Scientist: The target is an archaeal YbaK/aminoacyl-tRNA synthetase-associated domain-containing protein.

Target sequence: MENEYTKKLQDYIRRNGVDCSLFTYDDSCHSVQAACKATGAAPEEFVKSICFMADDGIVVAIVRGCDRVLPRRIGEALEAPVPRIARACEVLSHTGFPAGGVPPIGFDACFLIDEAVLELPCVWAGGGSDSGLIKIAPEEIIRHTGARRTRLT

Starting minibinder: QSLKESLKKVLQDLSEEEIQKGVDLIRKVIGPDDSKIVVEVDQSVGFGDYILRLKKKEDGEEIEYVFEFDAQNGEWTFYNEEEN

Predicted complex (target, then binder):
């Protein structure tokens, strides 16, 4: 039975003509090891969407799974106060997706994409829930979100 | 329940060494007295990474501390608002 968040993301993809593949798995993909096993992809092909709470809404930082966001660089890029890491309830309310499954598309937010991610031809990311993964090119993320290229790490 | 046991319950995927590194960092940041600390995993970032929020109550005030565990590098980070 399909998860409500997976269906929500599928509807967005269909409605907006996003060039990507959405996969659902029987088991949770909570670890890089589990995700690699499920997809056959290398760990370096995975990205994470980390949500920060700014004064005028949520900011989504898209970085490689092996990298760590420096929140000061978000403040510098936006010429604004350094935002705090969003709480799980804020992630759900502002993105419409639960923490741990936030996709790099599918909702309105301020998207920032790390320069290292743009060096990859295709990436794996959260697919709306903890059992979903999306495979998408970074250029397609930018096309549908307006994500700003930023040195975040 | 001790800080170490609380972290083990919440972060079952982590090794004993990784848990101890977290305990050491947390005690460095908030002090050695962990008797008044409530530990909760606020959100999974995915792929084994966690955002950990700790709340400490002192004299009617509640102070929140935010930590991250990075599974690929096995590292803990404290989010210090003045430096992040």
């Amino acid at each position: 039975m399909e998860n409500e968040y997976t269906k929500k993301l599928q509807d967005y993809i269909r409605r907006n003509g996003v060039d990507c593949s959405l996969f659902t798995y029987d088991d949770s993909c909570h670890s890089v090891q589990a995700a690699c096993k499920a997809t056959g992809a290398a760990p370096e092909e995975f990205v994470k969407s980390i949500c920060f709470m700014a004064d005028d809404g949520i900011v989504v930082a898209i970085v490689r799974g092996c990298d760590r966001v420096l929140p000061r660089r978000i403040g510098e890029a936006l010429e604004a106060p350094v935002p705090r890491i969003a709480r799980a309830c804020e992630v759900l309310s502002h993105t419409g997706f639960p923490a741990g499954g936030v996709p790099p598309i599918g909702f309105d937010a301020c998207f920032l994409i790390d320069e290292a991610v743009l060096e990859l031809p295709c990436v794996w990311a959260g697919g709306g829930s903890d059992s979903g993964l999306i495979k998408i090119a970074p250029e397609e993320i930018i096309r549908h979100t307006g994500a700003r290229r930023t040195r975040l790490t | 329940q001790s800080l170490k046991e609380s972290l083990k319950k919440v972060l079952q995927d982590l090794s004993e060494e990784e848990i101890q590194k977290g305990v050491d960092l947390i005690r460095k940041v908030i002090g050695p007295d962990d008797s008044k600390i409530v530990v909760e995993v606020d959100q999974s970032v995915g792929f084994g990474d966690y955002i950990l929020r700790l709340k400490k109550k002192e004299d009617g005030e509640e102070i929140e501390y935010v930590f991250e565990f990075d599974a690929q590098n096995g590292e803990w980070t404290f989010y210090n608002e003045e430096e992040n």

Colleague: All structures and binding outcomes here are computed, and none is measured in an assay.

Scientist: What does N80Q do to the starting binder?

Colleague: Predicted binding is essentially unchanged. Neither amide holds a steady contact with the target from this loop position. Some hydrogen bonds shift elsewhere without apparent benefit, and the starting design remains the reference.

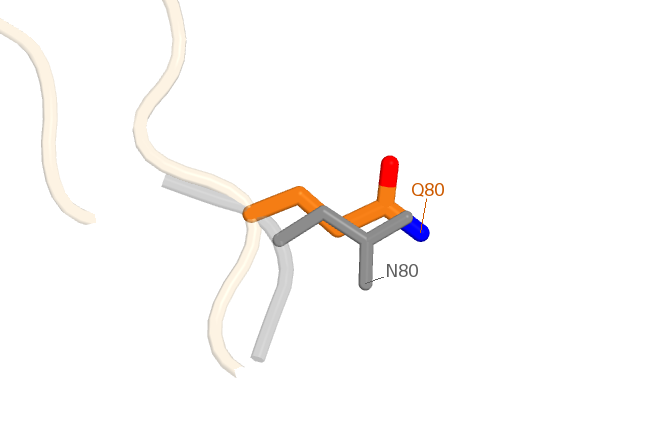
Binder N80Q, with the old side chain gray and the new one orange; target residues, blue in close-ups, are too distant to appear. Throughout, dashed lines are the polar contacts of just the one model drawn; the text follows the consensus of the predictions, so the two can differ.

Scientist: And Q72Y, in another binder loop?

Colleague: Predicted affinity is higher. The glutamine lies against target V32 and C66 and hydrogen-bonds to the C66 backbone. Tyrosine still touches both, extends to target P43 and G65, and bonds to the P43 backbone instead. Its ring probably covers this largely nonpolar patch better while still offering a polar tip. This becomes the reference.

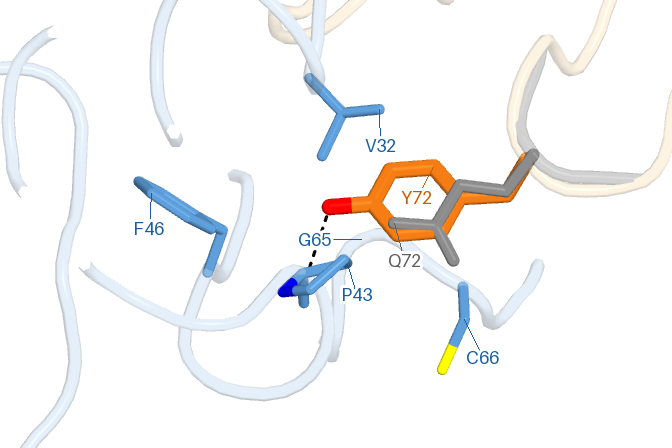
Binder Q72Y beside target V32, P43, F46, G65 and C66.

Scientist: What about Q43K/L54A/Y72Q?

Colleague: That gives a predicted loss. Binder Q43, in the first strand, gives up its hydrogen bond to the target A86 backbone and its contact with A99, and the lysine only grazes target H30. Glutamine at 72 contacts just C66, leaving the rest of the tyrosine's patch. Position 54 has no stable contact either way. The reversal at 72 plausibly contributes, but the mutations aren't separated.

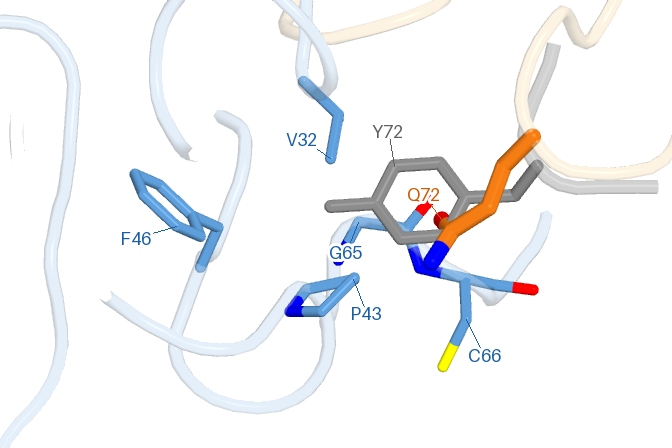
Binder Y72Q with target V32, P43, F46, G65 and C66.

Scientist: How does Q43R/E68A compare with the reference?

Colleague: It is less likely to bind, by the model. Arginine at 43 rests against target H30, abandoning A86 and A99 as the lysine does. Alanine in the third strand removes the salt bridge between binder E68 and target R68. Either could matter, so we keep Q43 and E68.

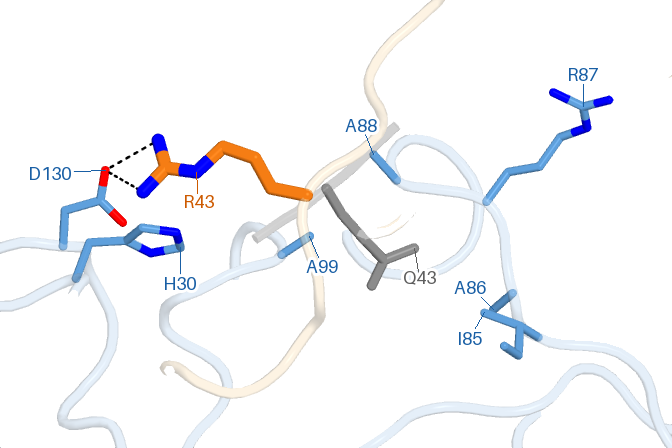
Binder Q43R with target H30, A86, A99 and nearby residues.

Scientist: What happens with D13P/G48L/N80Q?

Colleague: Predicted binding is improved. Proline at loop position 13 meets target H30, where aspartate has no lasting contact. In the second strand, leucine trades the glycine's backbone hydrogen bond with H30 for contacts with target F46, K48 and G65. Binder Q80 stays off the interface. Elsewhere, binder D42 forms a backbone-to-backbone bond with target A88, and binder Q43 engages target C51. Added nonpolar contact may explain the gain, though this design can't apportion credit. All three mutations enter the reference.

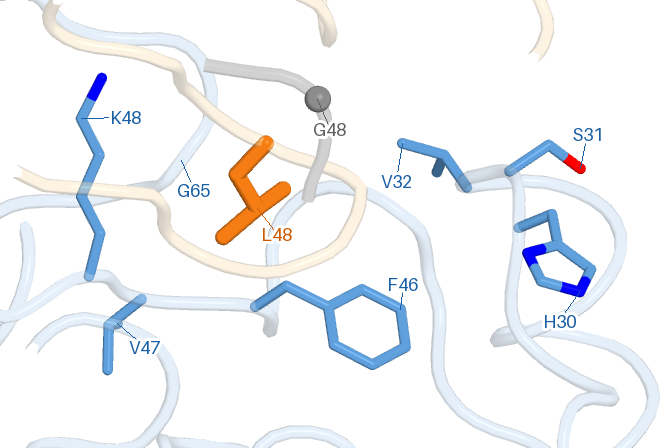
Binder G48L among target H30, F46, K48 and G65.

Scientist: And D42Y/Q43P/V45S, all in the first strand?

Colleague: Predicted affinity is much lower. Tyrosine at 42 touches target R87, A88 and A99 and bonds to the A86 backbone, but the aspartate's backbone link to A88 is gone. Proline at 43 lies against target G100 and bonds to its backbone, losing the glutamine's hydrogen bonds to C51 and A86. Serine at 45 touches target K48, as valine does. The new contacts seem a poor replacement for the strand's earlier bonding.

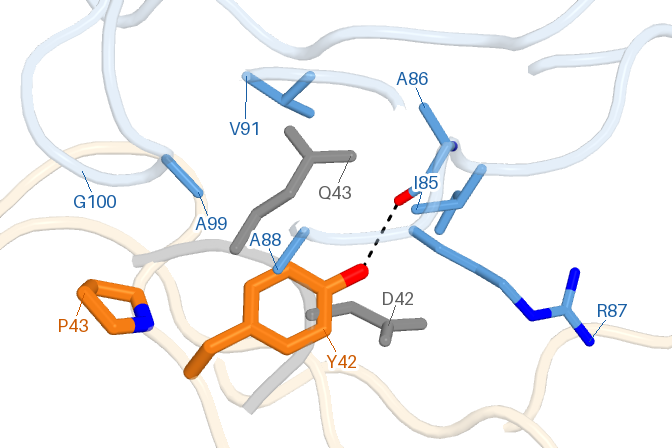
Binder D42Y and Q43P near target A86, R87, A88, A99 and G100.

Scientist: What does V41I/D42Y give?

Colleague: A large predicted loss. Binder V41 only brushes target A88, and isoleucine makes no steady contact. Y42 keeps the backbone bond to A88 and the contact with R87, and also engages target I85, so its contacts don't explain the result well. One possibility is that removing a negative charge beside target R87 is costly, although V41I could contribute too.

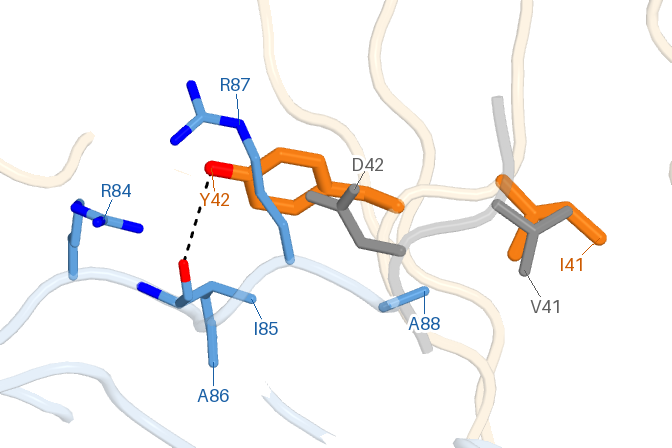
Binder V41I and D42Y alongside target R84 through A88.

Scientist: How about R53M alone, in the second strand?

Colleague: It is predicted to impair binding sharply. Binder R53 lies against target R87, putting two positive charges close together. Methionine keeps the contact and removes that repulsion, which sounds favorable, so the contacts leave the loss unexplained. Arginine might help organize nearby acidic binder residues, but that is conjecture. R53 stays.

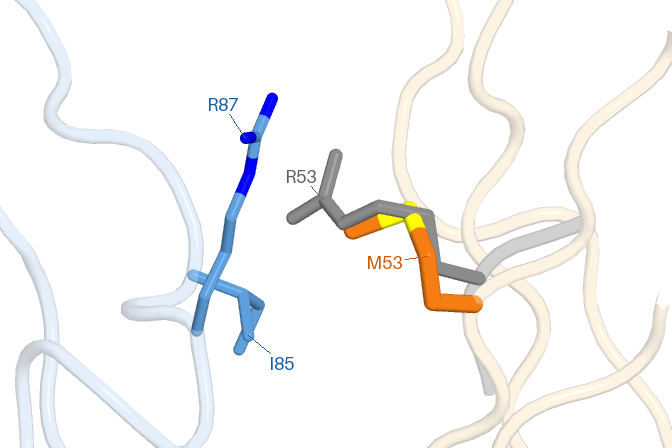
Binder R53M next to target I85 and R87.

Scientist: And D42Y/Q43P, with V45 left in place?

Colleague: Predicted binding is again greatly reduced. Y42 bonds to the target A86 backbone and loses the backbone link to A88, while P43 moves to target G100, away from C51, V91 and A99. So the earlier loss doesn't require V45S. Proline has neither a backbone NH nor a side-chain amide, which probably suits this strand poorly, but its effect is entangled with the tyrosine's.

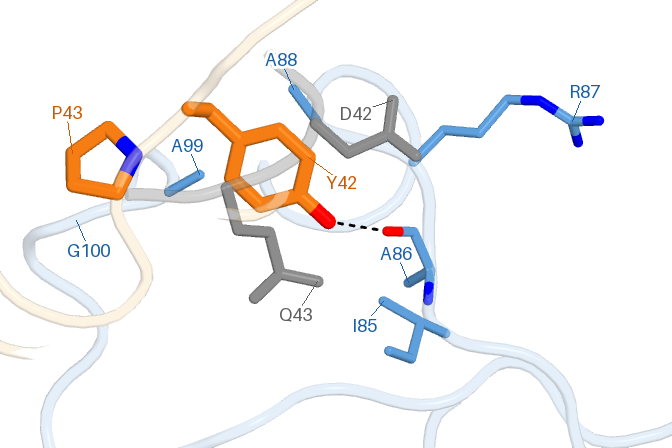
Binder D42Y and Q43P near target I85 through A88, A99 and G100, with the old binder overlaid on the new pose.

Scientist: What comes of D42F/I51V?

Colleague: The design is far less likely to bind, by the model. The binder shifts on the target, and phenylalanine at 42 finds no stable contact, losing target R87 and A88. In the second strand, the shorter valine keeps target I85 but no longer reaches I50. Binder Q43 also loses its bonds to target C51 and A86. Either mutation might trigger the movement.

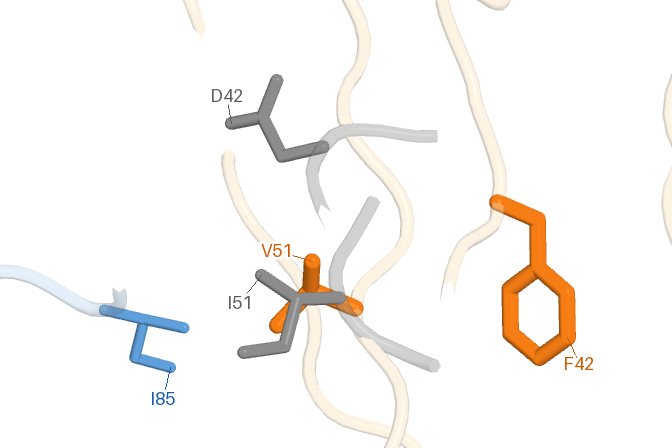
Binder D42F and I51V with target I85, the old binder superimposed on the new pose.

Scientist: What about two loop mutations, G46P/Y79F?

Colleague: They bring a predicted gain. Glycine at 46 hardly reaches target G100, whereas proline sits against target D130 and may stiffen the loop. Tyrosine at 79 contacts target I85, and phenylalanine meets both I85 and P71, a nonpolar pair that should suit a ring without a hydroxyl. Neither mutation is isolated, and both join the reference.

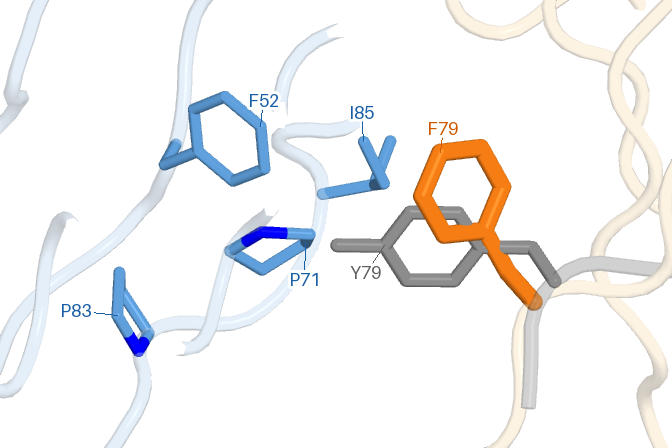
Binder Y79F with target F52, P71, P83 and I85.

Scientist: From there, what does D42Y/F47T do?

Colleague: Predicted affinity is far lower. Binder F47, in the loop between the first two strands, normally nestles against target S31, V32, A35 and F46. The binder now repositions, with threonine beside target F46, V47, K48 and G65. Y42 leaves target I85, R87 and A88 for A99 and G100, and binder Q43 loses its bonds to C51 and A86. Both mutated sites are displaced, so the cause is ambiguous.

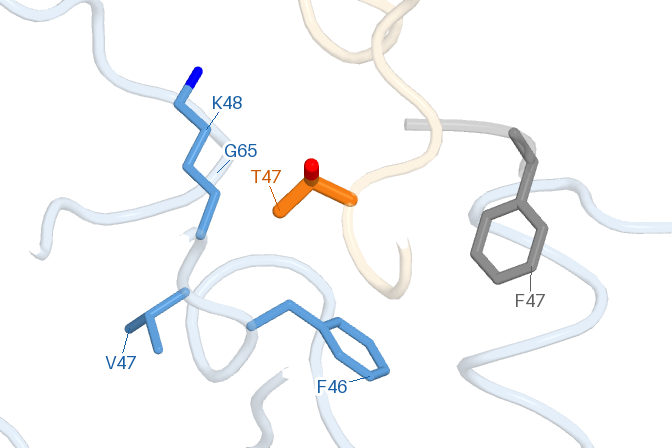
Binder F47T near target F46, V47, K48 and G65, with the old binder laid over the new pose.

Scientist: And F47T by itself?

Colleague: That alone gives a large predicted loss. Threonine touches target S31 and hydrogen-bonds to the V32 backbone, but loses the ring's packing with V32, A35 and F46. Binder P13, P46 and L48 lose contacts too. I infer that a large hydrophobic side chain here anchors the surrounding region in a way a small polar one cannot.

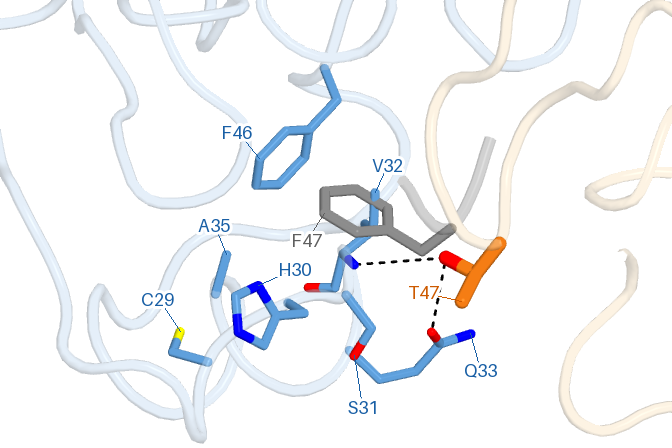
Binder F47T with target S31, V32, A35, F46 and their neighbors.

Scientist: What if L48G restores the original glycine?

Colleague: Predicted binding is reduced. Leucine's contacts with target F46 and G65 disappear, and glycine only skims target C29 and H30. Next door, binder F47 loses target S31 and A35. This single mutation suggests that leucine contributes in its own right, perhaps both by covering the surface and by positioning F47, so we keep it.

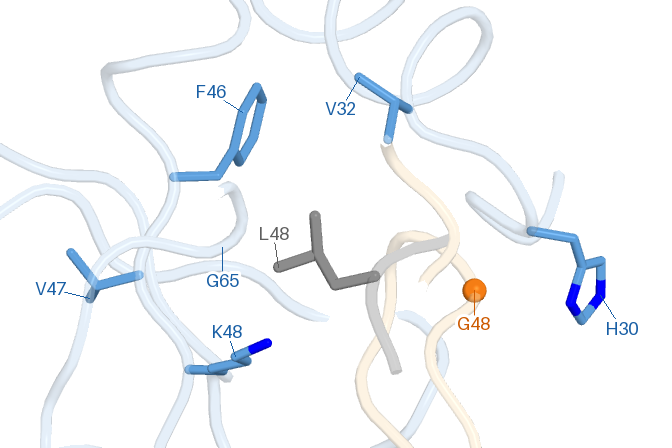
Binder L48G with target H30, V32, F46, V47, K48 and G65.

Scientist: How does R53M fare on the current reference?

Colleague: Predicted affinity is lower, though the drop is smaller than before. Methionine now makes only glancing contact with target R87, and binder D42 loses target I85. Weaker packing can't be the whole explanation, since the earlier methionine keeps its contact and also loses. In both backgrounds, the predictions prefer arginine despite the like charge.

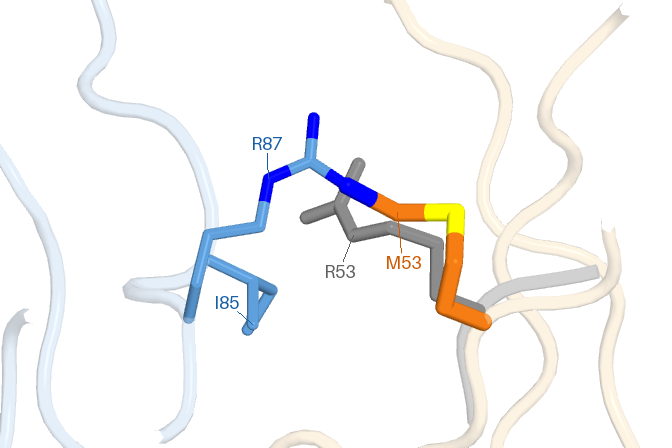
Binder R53M beside target I85 and R87.

Scientist: And D42Y/V66I?

Colleague: That pair is predicted to impair binding severely. Y42 only grazes target A86 and A88, without the aspartate's contacts to I85 and R87 or its backbone bond to A88. In the third strand, isoleucine just reaches target I85, where valine has no steady contact. Every design with an aromatic residue at 42 shows a large predicted loss, which points to that position, though each carries another mutation.

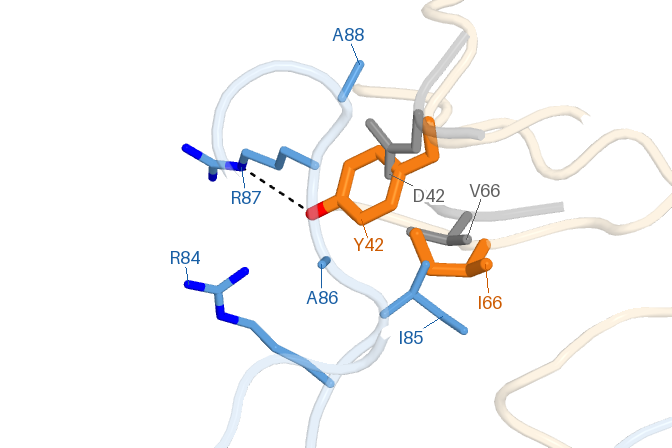
Binder D42Y and V66I near target R84 through A88.

Scientist: Which design is best overall?

Colleague: The one carrying D13P/G46P/G48L/Q72Y/Y79F/N80Q. Its predicted binding is greatly improved over the start, and its interface is modelled with confidence.

Final sequence: QSLKESLKKVLQPLSEEEIQKGVDLIRKVIGPDDSKIVVEVDQSVPFLDYILRLKKKEDGEEIEYVFEFDAYNGEWTFFQEEEN

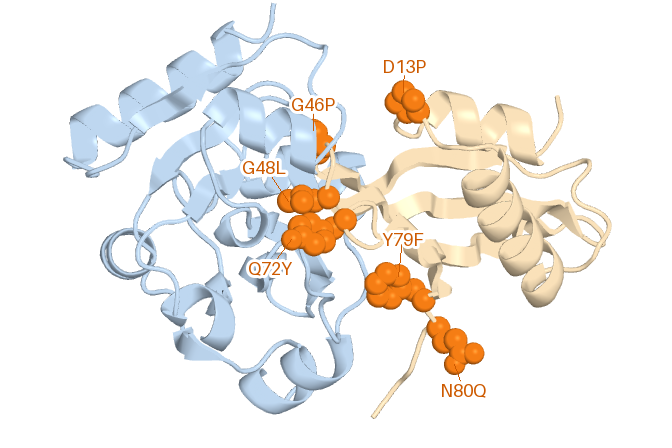
The final complex, with the target pale blue, the binder pale orange and side chains that differ from the start as orange spheres.

Scientist: So what does this target want from a binder?

Colleague: The predictions favor hydrophobic cover around target V32, A35, F46 and G65: phenylalanine at binder position 47, leucine at 48 and tyrosine at 72, each supported by a single mutation. They also favor prolines at 13 and 46 and phenylalanine at 79, though only as parts of combinations.

In the first strand, the favored residues are aspartate at 42, beside target R87 and backbone-bonded to A88, and glutamine at 43, bonding to the target C51 and A86 backbones. The best design also keeps binder I51 against target I85, and the acidic D49, E64 and E68 facing target K48, R87 and R68, respectively.

The predictions argue against threonine at 47, glycine at 48 and methionine at 53, where arginine is preferred. With less certainty, because these never appear alone, they disfavor aromatic residues at 42 and proline, lysine or arginine at 43.